Scientist: The target is the Kocuria glycosyl hydrolase family 98 putative carbohydrate-binding module domain-containing protein, possibly just one domain: MEYNLSRKYKMFRASLGVDDSSADTTAQYDVRIYVDGVERYRDEVGFGEVKDIAVPVSGKLRLRIVATLVHSSGDSTLALGNARLEY

The starting antibody Fv, numbered sequentially along each chain, is: VH: EVQLVESGGGLVQPGGSLRLSCAASGFEIYGFRMHWVRQAPGKGLEWVASIKPSESTTYYADSVKGRFTISADTSKNTAYLQMNSLRAEDTAVYYCARNGTMRAIGYWGQGTLVTVSS VL: DIQMTQSPSSLSASVGDRVTITCRASQSISFYLAWYQQKPGKAPKLLIYSASHLESGVPSRFSGSRSGTDFTLTISSLQPEDFATYYCQQVYSNPRTFGQGTKVEIK

Here is the predicted structure of the unmutated complex.
Amino acid sequence: MEYNLSRKYKMFRASLGVDDSSADTTAQYDVRIYVDGVERYRDEVGFGEVKDIAVPVSGKLRLRIVATLVHSSGDSTLALGNARLEY
Amino acid sequence: EVQLVESGGGLVQPGGSLRLSCAASGFEIYGFRMHWVRQAPGKGLEWVASIKPSESTTYYADSVKGRFTISADTSKNTAYLQMNSLRAEDTAVYYCARNGTMRAIGYWGQGTLVTVSS
Amino acid sequence: DIQMTQSPSSLSASVGDRVTITCRASQSISFYLAWYQQKPGKAPKLLIYSASHLESGVPSRFSGSRSGTDFTLTISSLQPEDFATYYCQQVYSNPRTFGQGTKVEIK
Repeated sequence: MEYNLSRKYKMFRASLGVDDSSADTTAQYDVRIYVDGVERYRDEVGFGEVKDIAVPVSGKLRLRIVATLVHSSGDSTLALGNARLEY
Repeated sequence: EVQLVESGGGLVQPGGSLRLSCAASGFEIYGFRMHWVRQAPGKGLEWVASIKPSESTTYYADSVKGRFTISADTSKNTAYLQMNSLRAEDTAVYYCARNGTMRAIGYWGQGTLVTVSS
Repeated sequence: DIQMTQSPSSLSASVGDRVTITCRASQSISFYLAWYQQKPGKAPKLLIYSASHLESGVPSRFSGSRSGTDFTLTISSLQPEDFATYYCQQVYSNPRTFGQGTKVEIK
């Protein structure tokens, strides 16, 4: 997932979680966030967890979110909630 | 390219203090869990402390709680380990490190030697 | 605290041998187990994360497995550059404890 920032914003905020409707309660995601090609955030998110993220983006052009499913025994979905760019 | 460069090691007397620095490049430390891991001469690895600046969360090994403080200055992209009340058993090479995939430590500095001796 | 009991503490082997190193966790750590290689005078290098996933750039002769709280690092055919000390680490909870290490030496 990508966001165009156009140097307008100071902060990207969102909540990450595995969708509660997911069948796979063992799901674990490795989450990376890049800003202008530089990795600025790394964590993991599993079923039943919610991670509130804040990534500084002042003076930057592009944000990319990459999520990789590391452990799975069924279908799962990673949800990105309340995603926003702040001045 | 991720690089971690430790500094501030040296010889110090028991009861003394030292501050280690870890200068990071190739990433911004704000969003990553940074670690200190030590290795006494001829001995195994011992995890010491970690910090994730974006969450303001710190953790310590029992052996250093109350004596060591991990911190970060995100404007300098640098993590620190303040070591107080040093003991002979704190003698070790201190590695700065960063999480990789799924909490494993994917990136290590070269280490800085701390010697605590009278 | 979670103890990691690593065995053996040392072993001697020849080039081409199959080498197996084990770690036992004192309680469940799920898949949160990493393996590292360390050569004298160098920082450790990550080999395996999540018990069985090979780190990028690590030769395929290295593999990891889990059975309950027992974890195994296997080198299928030992090479000259594999003579080193190997450590497991649980990354499930703080403190993130290491095993004592296994020194692999030339026979």

Colleague: Every structure and binding outcome here is computed rather than measured.

Scientist: What do heavy F32K and heavy T101D do to the interaction?

Colleague: They loosen the predicted interaction sharply. In the reference, heavy F32 in CDR-H1 lies against the target strand from E39 to R42, while heavy T101 in CDR-H3 touches target D30 and hydrogen-bonds to target R42. The mutant has no reliable placement, perhaps because lysine approaches target arginines and aspartate approaches another acid.

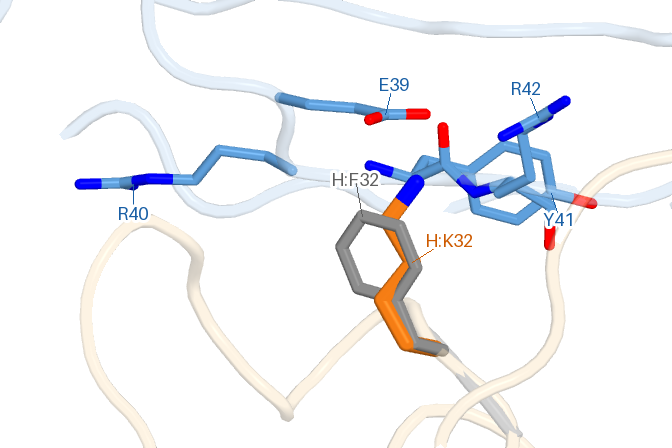
Heavy F32K overlaid on the reference pose by target E39 to R42, with the old side chain gray, the new orange and the target blue. Here and below, any dashes link polar atoms that lie close in one sampled model; the text follows the consensus of the predictions, so the two can differ.

Scientist: Does heavy Y30M with light F31R gain or lose affinity?

Colleague: It loses much predicted affinity. Heavy Y30 rests on target P56, and light F31 in CDR-L1 on target H71. Both ring-to-ring contacts give way to flexible side chains, which may explain why no convincing pose emerges.

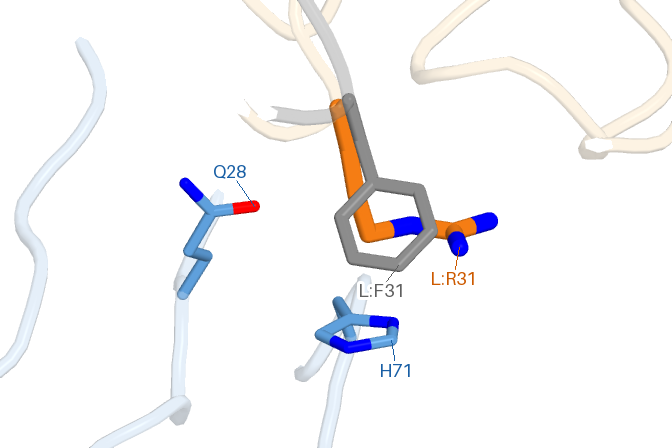
Light F31R near target Q28 and H71.

Scientist: Are heavy F32D, heavy G100W and light S50Y together deleterious?

Colleague: Yes, severely, in the prediction. The mutant's placement is uncertain. Aspartate replaces the ring covering target E39 to R42, and bulky side chains replace heavy G100, which grazes target R42, and light S50, which grazes target V70 and H71. Charge or crowding could be responsible.

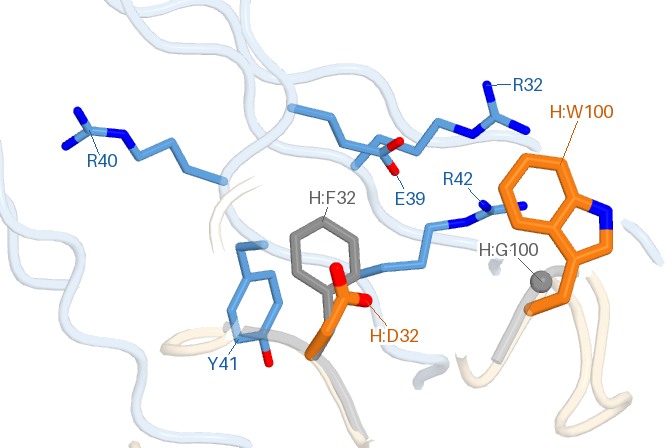
Heavy F32D and G100W overlaid on the reference pose, with target R32 and E39 to R42.

Scientist: Up, down or flat for heavy G26S, light Y32V and light S50Y?

Colleague: Predicted binding is about flat. Heavy position 26 loses its faint contact with target V38, and light V32 drops the hydrogen bond to target Q28. Heavy K52 also loses its bond to the backbone of target R42. Light Y50 now leans on target Q28 and H71, possibly compensating. The reference stays.

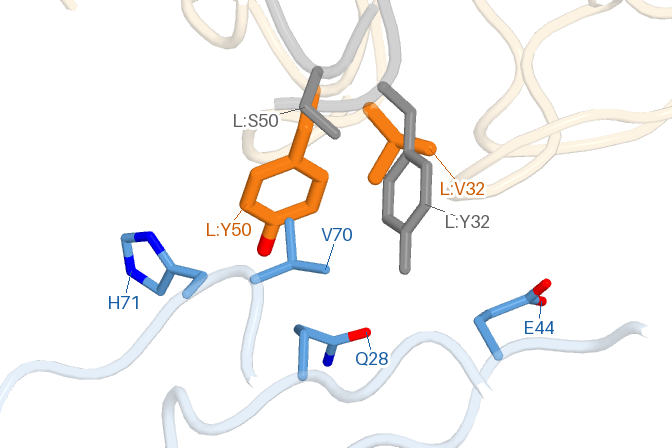
Light S50Y and Y32V with target Q28, E44, V70 and H71.

Scientist: Do heavy Y30K and heavy F32R improve or spoil binding?

Colleague: They spoil predicted binding badly, leaving no dependable pose. The rings on target P56 and E39 to R42 both become positive side chains. Target R40 and R42 may repel them, or lost nonpolar contact may matter more.

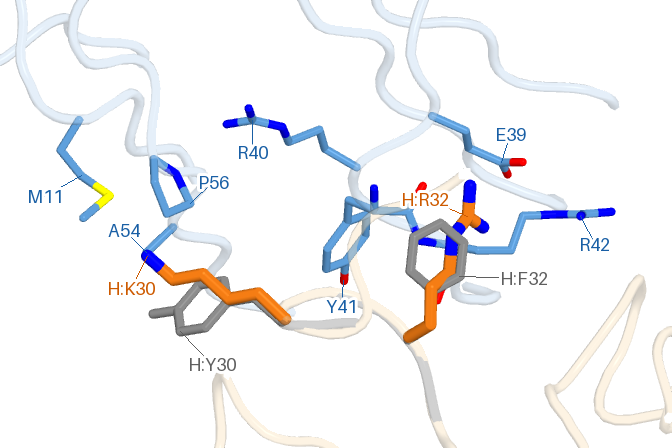
Heavy F32R and Y30K overlaid on the reference pose, with target E39 to R42, A54 and P56.

Scientist: What do heavy Y30E, heavy G100M and light Y32I do to the interaction?

Colleague: The modelled interaction loosens greatly, with no clear docking. The swaps remove the ring on target P56, add bulk beside target R42 and remove the hydroxyl available to target Q28. Since the light Y32V mutant holds up, I suspect the heavy swaps.

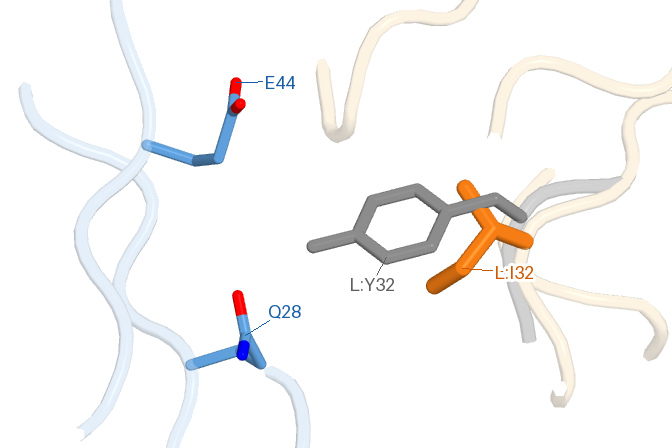
Light Y32I overlaid on the reference pose near target Q28 and E44.

Scientist: Is affinity gained or lost with heavy T101Q and light F31D?

Colleague: Predicted affinity falls steeply, and the pose is unresolved. Glutamine may be too long for threonine's place between target D30 and R42, while aspartate cannot cover target H71 as phenylalanine does.

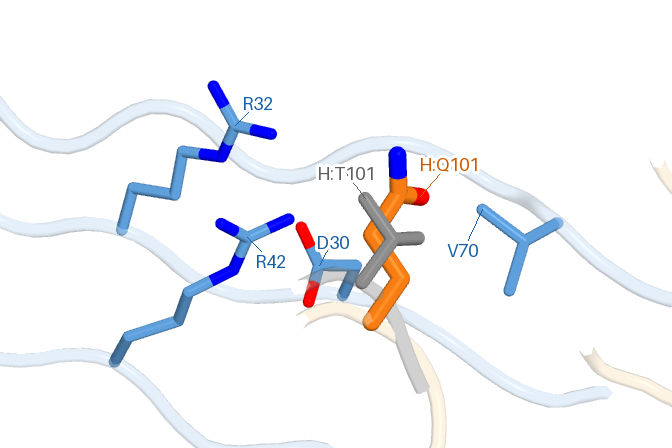
Heavy T101Q among target D30, R32, R42 and V70.

Scientist: Is heavy Y30W with heavy F32Y deleterious?

Colleague: No, it is predicted to be advantageous, and becomes the reference. Heavy W30 keeps target P56, adds contact with target A54 and hydrogen-bonds to its backbone. Heavy Y32 still covers the strand and now bonds to target E39's side chain and backbone. Elsewhere, heavy K52 engages target Y41, and heavy R103 pairs with target E49. Both swaps retain a ring while adding hydrogen bonds, a plausible reason for the gain.

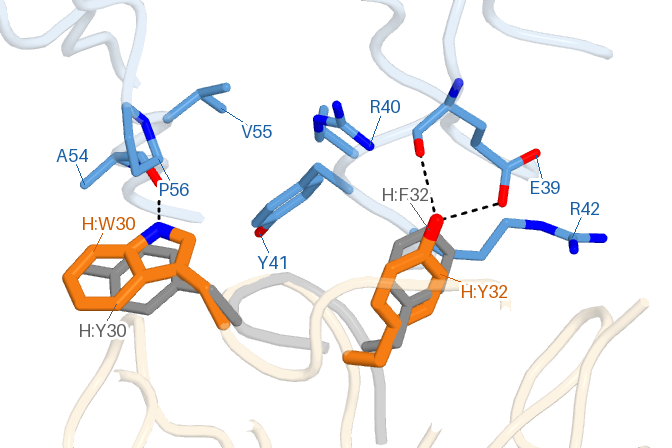
Heavy F32Y and Y30W with target E39 to R42 and A54 to P56.

Scientist: Up, down or flat for heavy W30D and heavy K52N?

Colleague: Far down in the prediction, without a credible pose. Aspartate lacks tryptophan's broad face for target A54 and P56. Heavy K52 in CDR-H2 bonds to target Y41 and R42 and forms a salt bridge with target D43, which neutral asparagine cannot do.

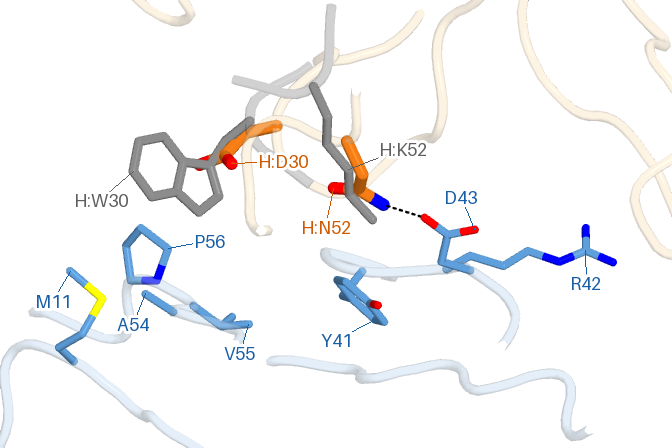
Heavy K52N and W30D with target Y41 to D43 and A54 to P56.

Scientist: Do heavy G31L and heavy M102A improve or spoil binding?

Colleague: They are expected to spoil it severely, and no pose is trustworthy. Heavy G31 bonds backbone to backbone with target R42, an approach leucine might obstruct. Heavy M102 spans target Q28, D30, E44 and V70, probably beyond alanine's reach.

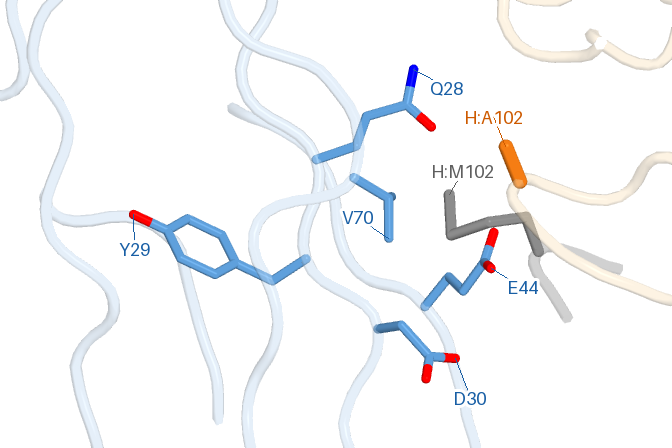
Heavy M102A with target Q28 to D30, E44 and V70.

Scientist: What do heavy Y32I, light F31Y and light Y32R do to the interaction?

Colleague: They tighten the predicted interaction greatly, giving a new reference. Heavy I32 gives up the bonds to target E39 but still covers the strand, so a ring is unnecessary there. Light Y31 touches target Q28 as well as H71. Light position 32 goes from merely touching target Q28 to hydrogen-bonding with it and forming a salt bridge with target E44.

Heavy E28 and G31 gain backbone bonds to target E39 and R40 respectively, and heavy W30 reaches target R40, although heavy K52 loses its Y41 and R42 contacts. Backbone pairing and the new charge pair may both help, but no swap is isolated.

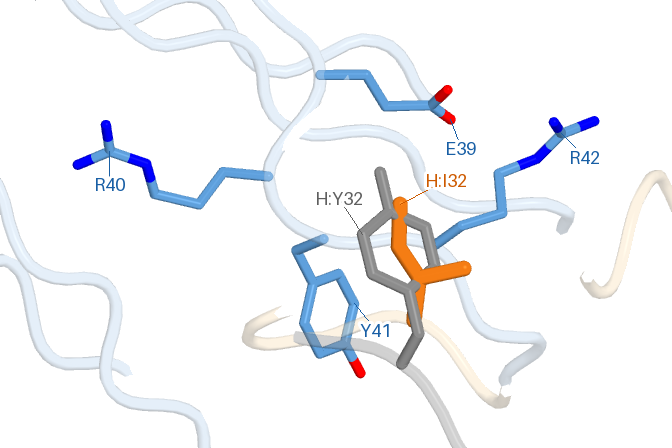
Heavy Y32I against target E39 to R42.

Scientist: Does heavy G31F with light R32Q gain or lose affinity?

Colleague: It loses heavily in predicted affinity and has no settled pose. Phenylalanine may disrupt glycine's backbone pairing with target R40 and R42, and glutamine cannot keep the salt bridge to target E44.

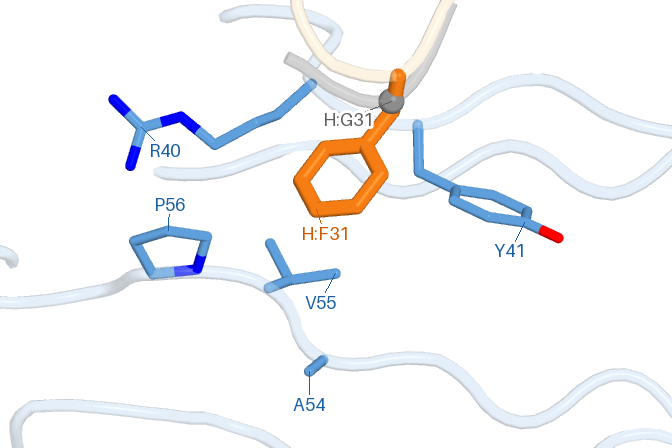
Heavy G31F with target R40, Y41 and A54 to P56.

Scientist: Are heavy W30F, heavy G31N and heavy R103W deleterious?

Colleague: Yes, strongly, as modelled. Heavy F30 keeps only target P56. Heavy N31 touches target Y41 and bonds to target A54's backbone, but the pairing with target R40 and R42 disappears, as does heavy I32's contact with R40. Heavy W103 bonds to target D43 and touches E44 without the old salt bridge. The new contacts apparently cannot cover those losses.

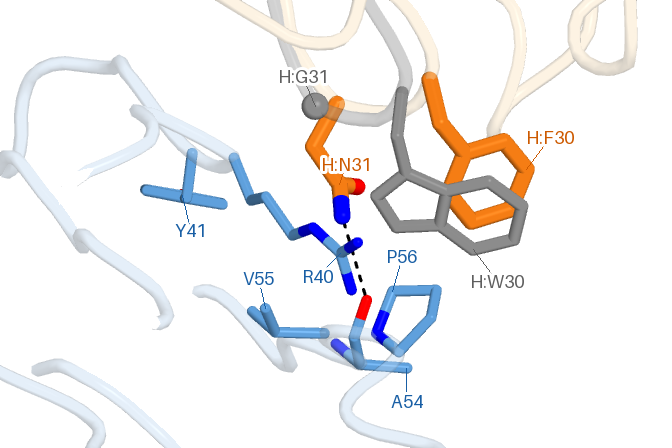
Heavy G31N and W30F with target R40, Y41 and A54 to P56.

Scientist: Up, down or flat for heavy R103K, light R32K and light Y49F?

Colleague: Roughly flat by prediction, so the reference stays. Both lysines preserve salt bridges to target E44, though light K32 drops the bond to target Q28. Light framework position 49 goes from brushing target V70 to resting on it. Positive charge seems more important here than arginine itself.

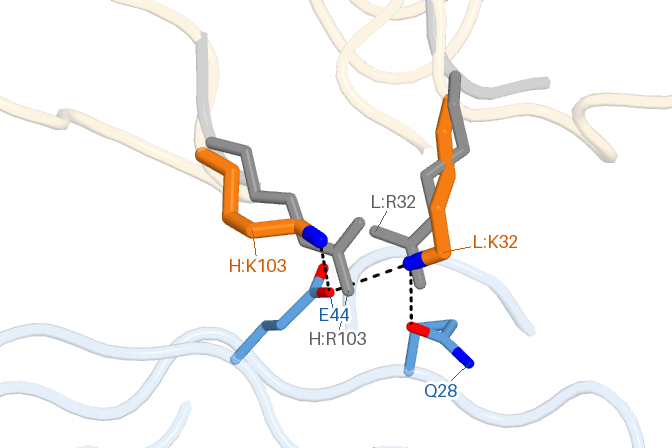
Light R32K and heavy R103K with target Q28 and E44.

Scientist: Do heavy R98Y, heavy R103N and light Y49L improve or spoil binding?

Colleague: They spoil predicted binding markedly. Heavy Y98 trades a salt bridge with target E39 for hydrogen bonds to E39 and R42, heavy N103 scarcely reaches target E44, and light L49 leaves target V70. Heavy W30 and I32 lose target R40, and W30 loses its A54 bond. Heavy W30 gains target V55 and heavy K52 regains R42, but losing two salt bridges may outweigh that.

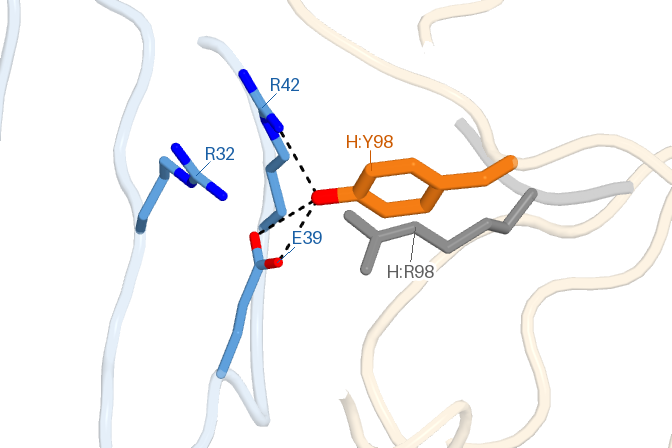
Heavy R98Y with target R32, E39 and R42.

Scientist: Which design is best overall?

Colleague: The one carrying heavy Y30W, heavy F32I, light F31Y and light Y32R. It is predicted to bind far better than the start, with moderate confidence in its interface: VH: EVQLVESGGGLVQPGGSLRLSCAASGFEIWGIRMHWVRQAPGKGLEWVASIKPSESTTYYADSVKGRFTISADTSKNTAYLQMNSLRAEDTAVYYCARNGTMRAIGYWGQGTLVTVSS VL: DIQMTQSPSSLSASVGDRVTITCRASQSISYRLAWYQQKPGKAPKLLIYSASHLESGVPSRFSGSRSGTDFTLTISSLQPEDFATYYCQQVYSNPRTFGQGTKVEIK

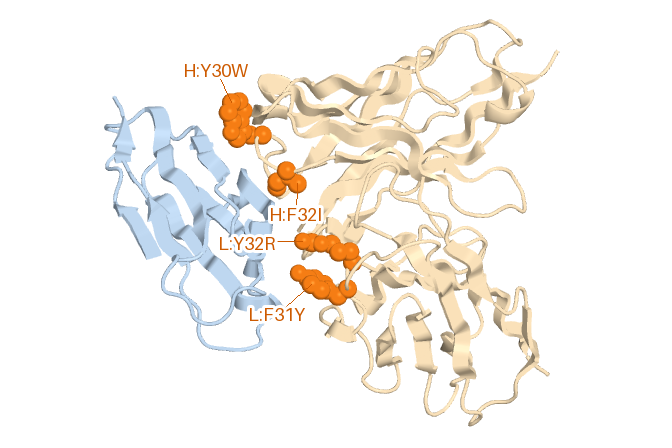
The final complex, with the target pale blue, the binder pale orange and side chains differing from the start as orange spheres.

Scientist: What does this target want from a binder?

Colleague: The predictions favor CDR-H1 lying along target E39 to R42, with tryptophan at heavy 30 reaching target P56, glycine at heavy 31 for backbone pairing, and an uncharged, largely nonpolar side chain at heavy 32. They favor positive residues at heavy 103 and light 32 for target E44, heavy 52 for D43, and heavy 98 for E39. Heavy T101 and M102 cover the area around target D30, and an aromatic at light 31 meets target H71.

They argue against charges at heavy 30 or 32, bulk at heavy 31 or 100, and removing the salt bridges. Every mutant combines swaps, so each preference remains an inference.